Client: The target is the GcrA cell cycle regulator from Rhizobium meliloti.

Target sequence: MRDRKPDTVIIPPHKYDLERLPFAKRLLELRPGECIWPINDGSPFLFCAAKTAGKYCQHHQSRAVAVQRIAKREK

Starting binder: SKEEAVKAMIDKAEELAENGMISEEIVKEFKENDPKDISELKKVLEKAIKKHPSKDEIKRKTLAAMVDQLNEMIKAEKS

Structure prediction before any mutation:
């Protein structure tokens, strides 16, 4: 077999997302005022659930801005 | 109840669309097809995902989370 096992394609979660795991919620458990950022890739899918006045907590809001800037750089 | 579970997911989808986490077209498909149980809701969702593809990673992950939740609800119905 020629196939050297690549390291798994699973990208390690962000450290902050790992720290959120004990507090995370499933999609239907989320309530208004809780961060709706998906903090893992499933199974099961979990969401940050940190308290916020908006859709994301401060940390995930900053990451959401960074994602938007990357998308805009593509002409 | 099963009707409550369907309503809960549709209500969540409306919230997600209002927050830009999924396309409003997904919510429209739910309302147009009026699914009566979780299995029908999943079929509508899967067709809607194919009909309205997104390049946005967060939107795709959010939709995958919805499918995952529906799959778990279907499994719970069988236990």

Consultant: Every structure and effect here is a computed prediction, unconfirmed by experiment.

Client: What does Q69F, in the binder's helix 4, do?

Consultant: It is computed to be unfavorable. Phenylalanine meets target L28 just as glutamine does, while binder M73 loses that leucine and other contacts come and go. These exchanges don't clearly explain the result.

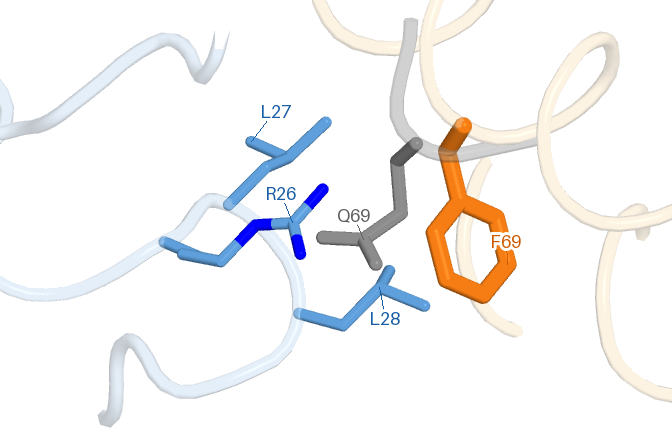
Q69F by target R26, L27 and L28, with the old side chain gray, the new one orange and target residues blue. In every panel, a dashed line is a polar contact in that particular model; the text goes by what most predictions agree on, which may be fewer bonds.

Client: And A65Q, in the same helix?

Consultant: This mutant is computed to be strongly unfavorable. Binder A65 nestles against target F45 and F47, and with glutamine there is no reliable model of the complex. The rings probably leave room for little more than a methyl group.

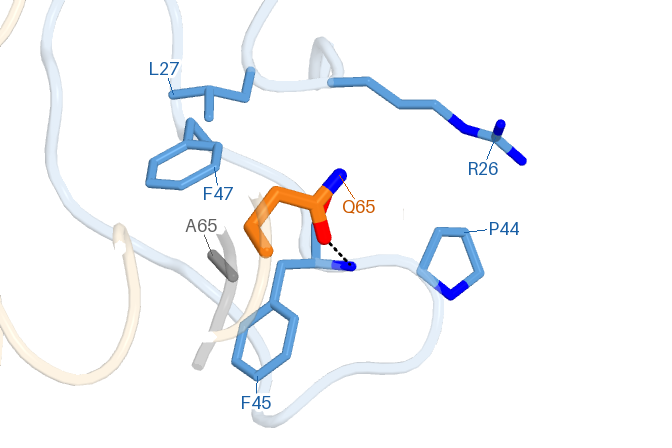
A65Q near target L27, F45 and F47.

Client: What about A65K?

Consultant: Lysine, too, is computed to be strongly unfavorable. The binder's placement becomes uncertain, plausibly because a long, charged side chain cannot fit alanine's snug, nonpolar site. The starting design remains the current lead.

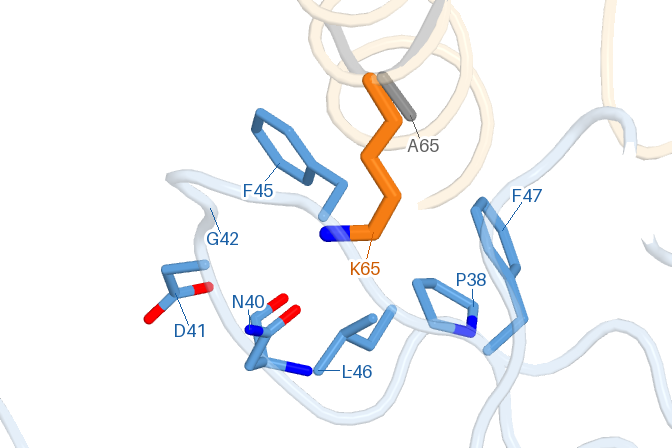
A65K laid onto the earlier pose, near target P38, D41, F45 and F47.

Client: How does E15D+L16F, in helix 1, fare?

Consultant: The pair is computed to be favorable and becomes the current lead. Binder L16 touches target L27, whereas F16 reaches L30, I36 and F47. Position 15 makes no lasting contact either way. Fuller coverage of the hydrophobic patch is a likely reason, though this mutant doesn't separate the mutations.

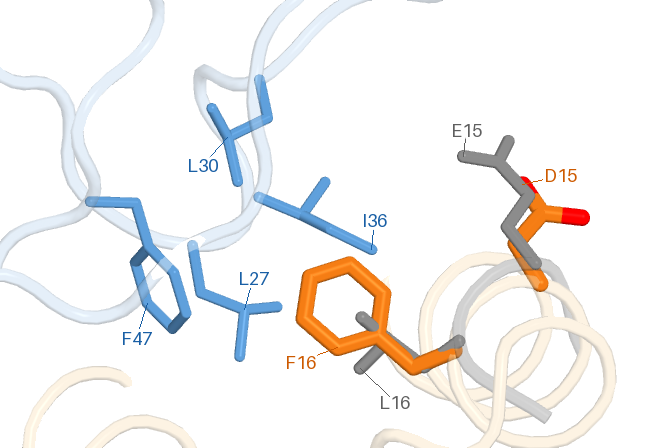
E15D+L16F with target L27, L30, I36 and F47.

Client: What happens with N19K+D68S?

Consultant: That combination is computed to be unfavorable. In helix 1, K19 keeps the hydrogen bond from its backbone to target K55. In helix 4, S68 still touches target F45, but lacks aspartate's salt bridge to R26 and hydrogen bond to the F45 backbone. Those losses may matter, although either mutation could be responsible.

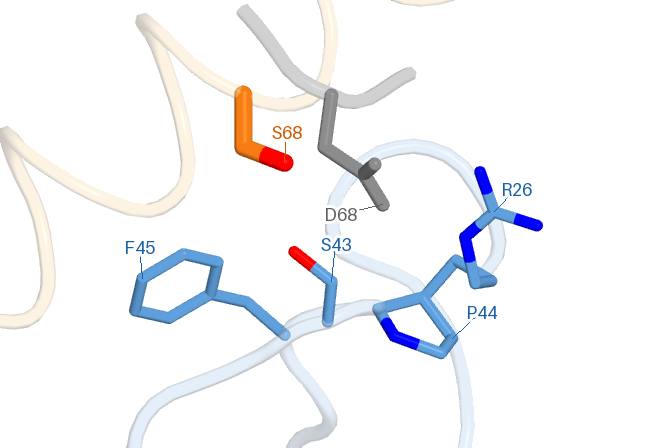
D68S beside target R26, S43, P44 and F45.

Client: And F16W+M66V?

Consultant: Together they are computed to be unfavorable. W16 leaves target L30, I36 and F47 for L27 and L28, while V66, in helix 4, retains methionine's contact with L27. The binder shifts, and its K12 loses a hydrogen bond to the target's L30 backbone. Tryptophan may be too bulky for phenylalanine's place.

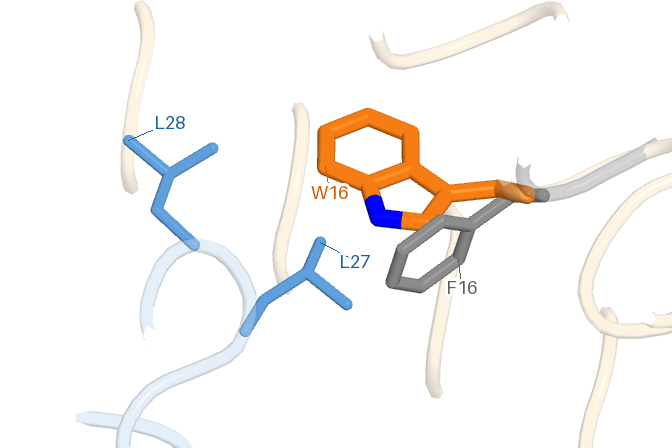
F16W near target L27 and L28, with the old binder laid onto the new pose.

Client: What comes of N19D+K61M?

Consultant: The effect is computed to be unfavorable. D19 stays against target I36 and K55, but its backbone no longer hydrogen bonds to K55. M61 remains by target P38 and D41 and adds I11, yet has no positive charge to complement D41. Either change could carry the cost.

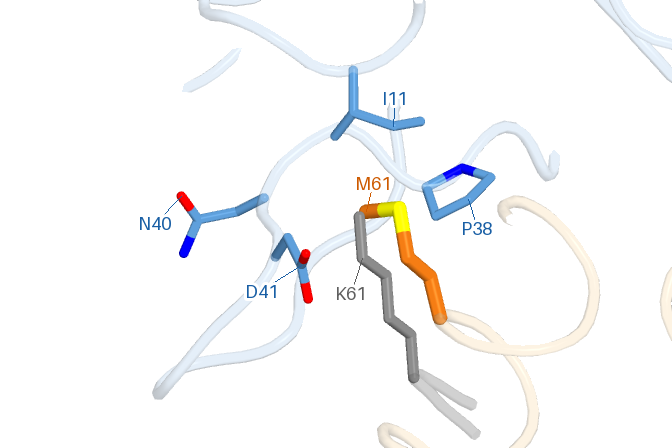
K61M among target I11, P38, N40 and D41.

Client: How about M21Q+N71D?

Consultant: This mutant is computed to be favorable and takes over as the current lead. In a binder loop, M21 simply rests against target I36 and Y56. Q21 still touches I36 and hydrogen bonds to its backbone and to Y56, suggesting that an amide satisfies polar groups methionine cannot. Position 71, in helix 4, has no persistent contact before or after, but an indirect contribution is possible.

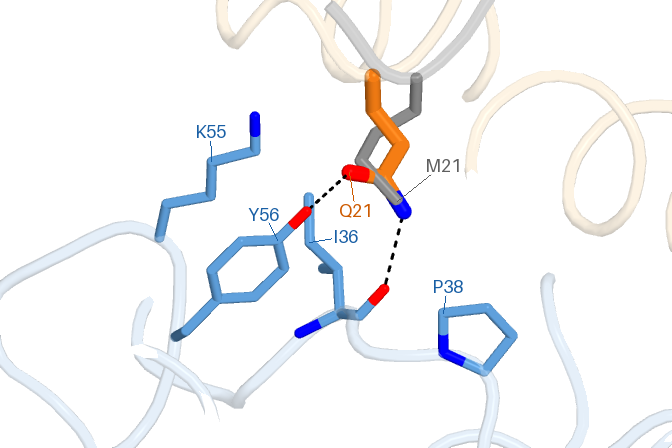
M21Q with target I36, P38, K55 and Y56.

Client: What does A8K+L70A do?

Consultant: It is computed to be neutral, so neither mutation is kept. Position 8, in helix 1, only grazes target L28 as alanine or lysine, and position 70, in helix 4, never settles against the target. Both seem peripheral.

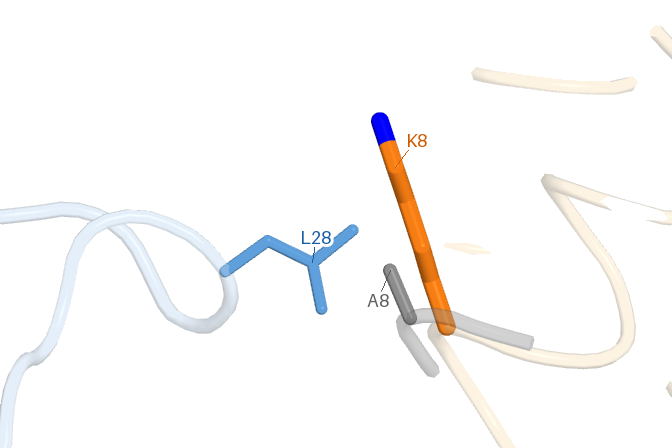
A8K beside target L28.

Client: And A65L?

Consultant: Leucine is computed to be strongly unfavorable. Alanine's fit against target F45 and F47 gives way to a complex too uncertain to interpret. Since a hydrophobic replacement fares like the polar and charged ones, size is the likeliest problem.

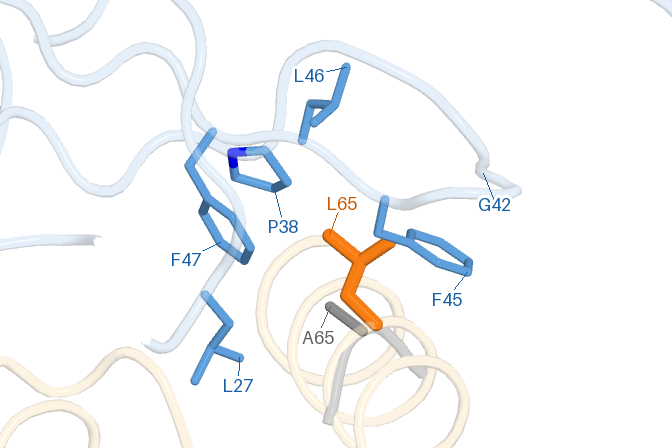
A65L laid onto the earlier pose, near target L27, P38, F45 and F47.

Client: What about K61A+A65P?

Consultant: These are computed to be strongly unfavorable together, leaving no dependable arrangement of the partners. Alanine cannot supply binder K61's salt bridge to target D41, and proline could distort helix 4 where it meets target F45 and F47. Their separate costs are unknown.

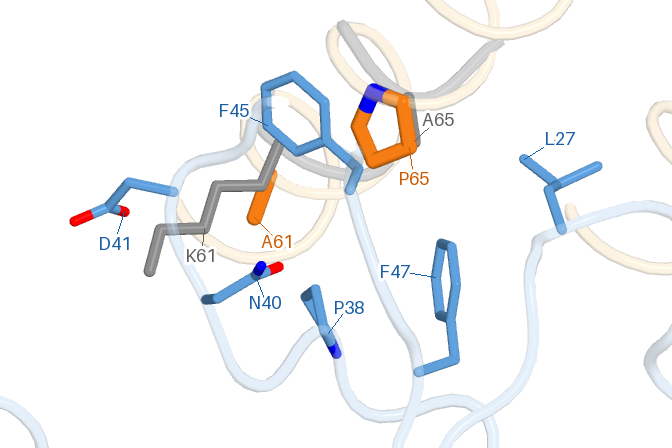
K61A+A65P laid onto the earlier pose, near target P38, D41, F45 and F47.

Client: How does F16L+Q21M compare?

Consultant: Restoring both starting residues is computed to be strongly unfavorable. In the current lead, F16 spans target L27 and I36, but L16 reaches only L27. M21 touches target I36 and Y56 without glutamine's hydrogen bonds. Binder D15 and D71 are still present, which suggests the earlier gains depend on position 16, 21 or both.

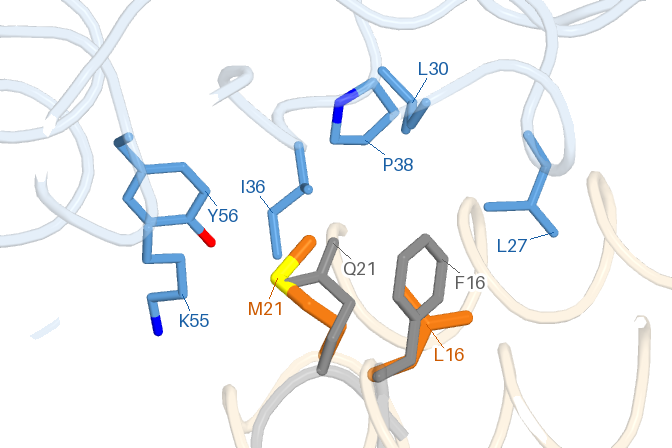
F16L+Q21M with target L27, L30, I36 and Y56.

Client: What is the effect of G20A+D68Y?

Consultant: It is computed to be about neutral, and the current lead stands. Loop position 20 just brushes target K55 either way. Y68 exchanges aspartate's salt bridge to target R26 and hydrogen bond to S43 for contact along S43, P44 and F45. The ring's surface may offset the lost polar bonds.

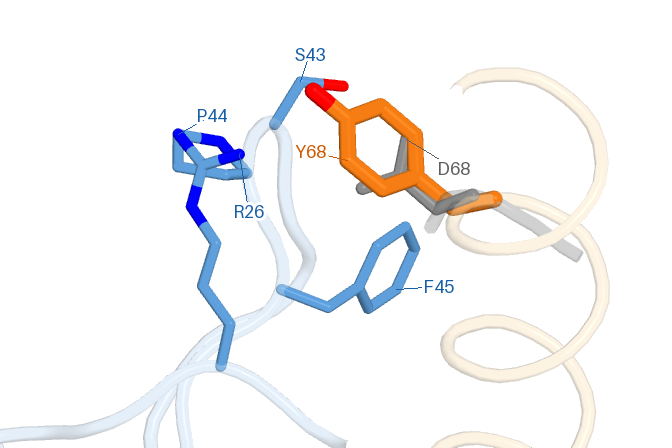
D68Y near target R26, S43, P44 and F45.

Client: And M9F+F16Y, both in helix 1?

Consultant: That mutant is computed to be strongly unfavorable. M9 lies against target L27 and L28, whereas F9 holds neither. Y16 keeps target L27 but loses I36, and binder Q21 loses its hydrogen bonds to I36 and Y56. A rigid ring replacing flexible methionine, or a hydroxyl on a hydrophobic patch, could unsettle this region.

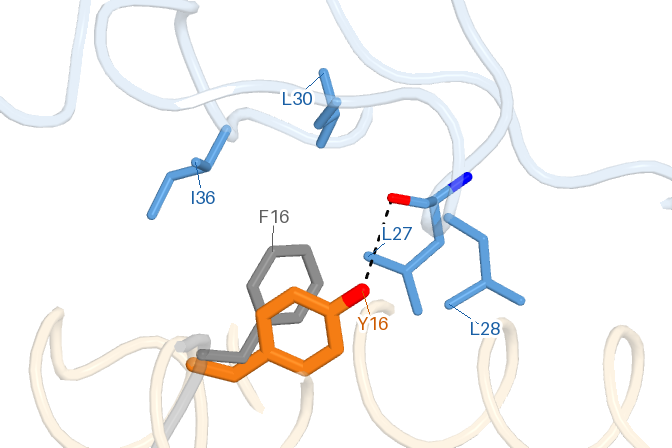
F16Y with target L27, L28, L30 and I36.

Client: What does D68W do?

Consultant: Tryptophan is computed to be neutral and isn't carried forward. It lies across target R26, S43, P44 and F45, replacing aspartate's salt bridge and hydrogen bond. As with tyrosine, broad contact appears to be an even trade.

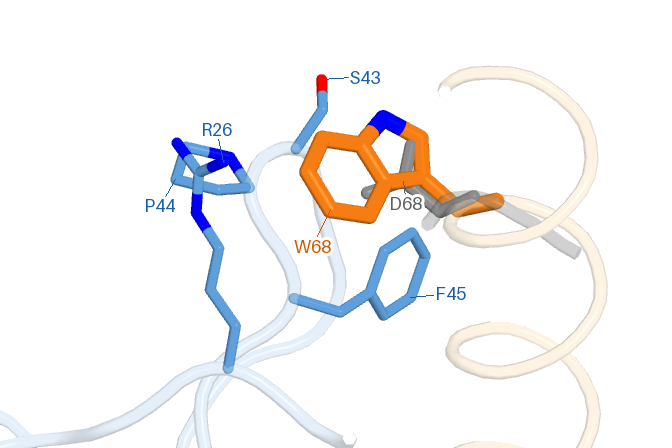
D68W beside target R26, S43, P44 and F45.

Client: How about E57P?

Consultant: This mutation is computed to be favorable and joins the current lead. E57 has no regular partner, but P57 sits against target V9, I10, I11 and V67. Neighboring binder I58 gains target I11, A64 and V67 while losing P38. The nonpolar ring seems to recruit another hydrophobic patch, and it lies at the start of helix 4, where proline is generally well tolerated.

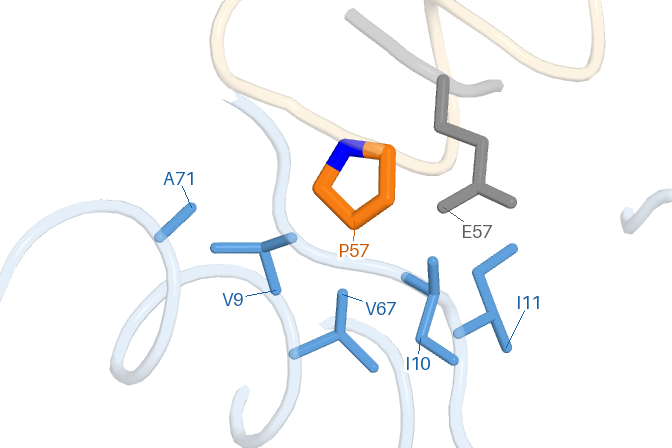
E57P with target V9, I10, I11 and V67.

Client: And M73Y, further along that helix?

Consultant: The change is computed to be neutral, so methionine stays. Tyrosine makes fuller contact with target L28, which methionine only skims, but binder F16 loses target L30. The two effects may cancel.

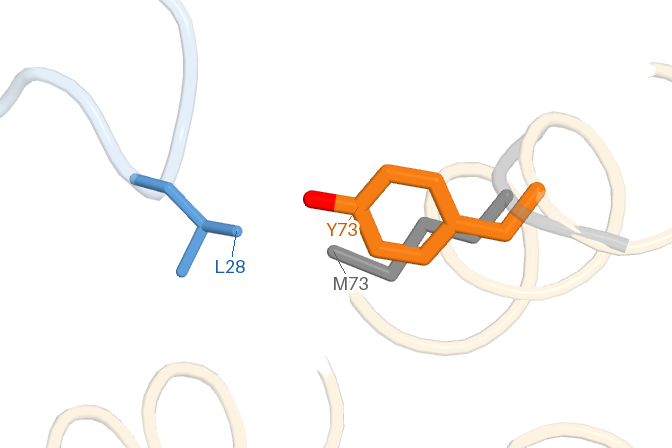
M73Y beside target L28.

Client: Which design is best overall?

Consultant: The one carrying E15D+L16F+M21Q+E57P+N71D, which is computed to be far more favorable than the start.

Its sequence: SKEEAVKAMIDKAEDFAENGQISEEIVKEFKENDPKDISELKKVLEKAIKKHPSKDPIKRKTLAAMVDQLDEMIKAEKS

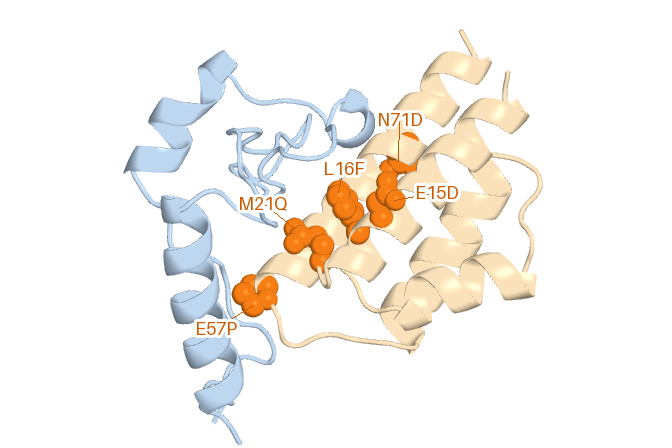
The final complex, with the target pale blue, the binder pale orange and side chains that differ from the start as orange spheres.

Client: So what does this target want from a binder?

Consultant: The predictions favor well-fitted nonpolar side chains: flexible M9 against target L27 and L28, aromatic F16 across target L27, L30 and I36, and P57 with I58 on the patch around target I11 and V67. Binder position 65 should stay as small as alanine, facing target F45 and F47.

Around these, they favor matched polar groups. Binder Q21 offers an amide to target Y56 and the I36 backbone, K12 bonds to the target's L30 backbone, and the N19 backbone bonds to target K55. Binder K61 and E72 pair with target D41 and R26, respectively, though those salt bridges come and go. Position 68 accepts aspartate or a large aromatic ring.

The predictions argue most clearly against enlarging binder A65, and also against phenylalanine at 69. Proline at 65, tryptophan or tyrosine at 16, phenylalanine at 9, and replacing N19 or K61 look risky too, although that evidence comes only from paired mutations.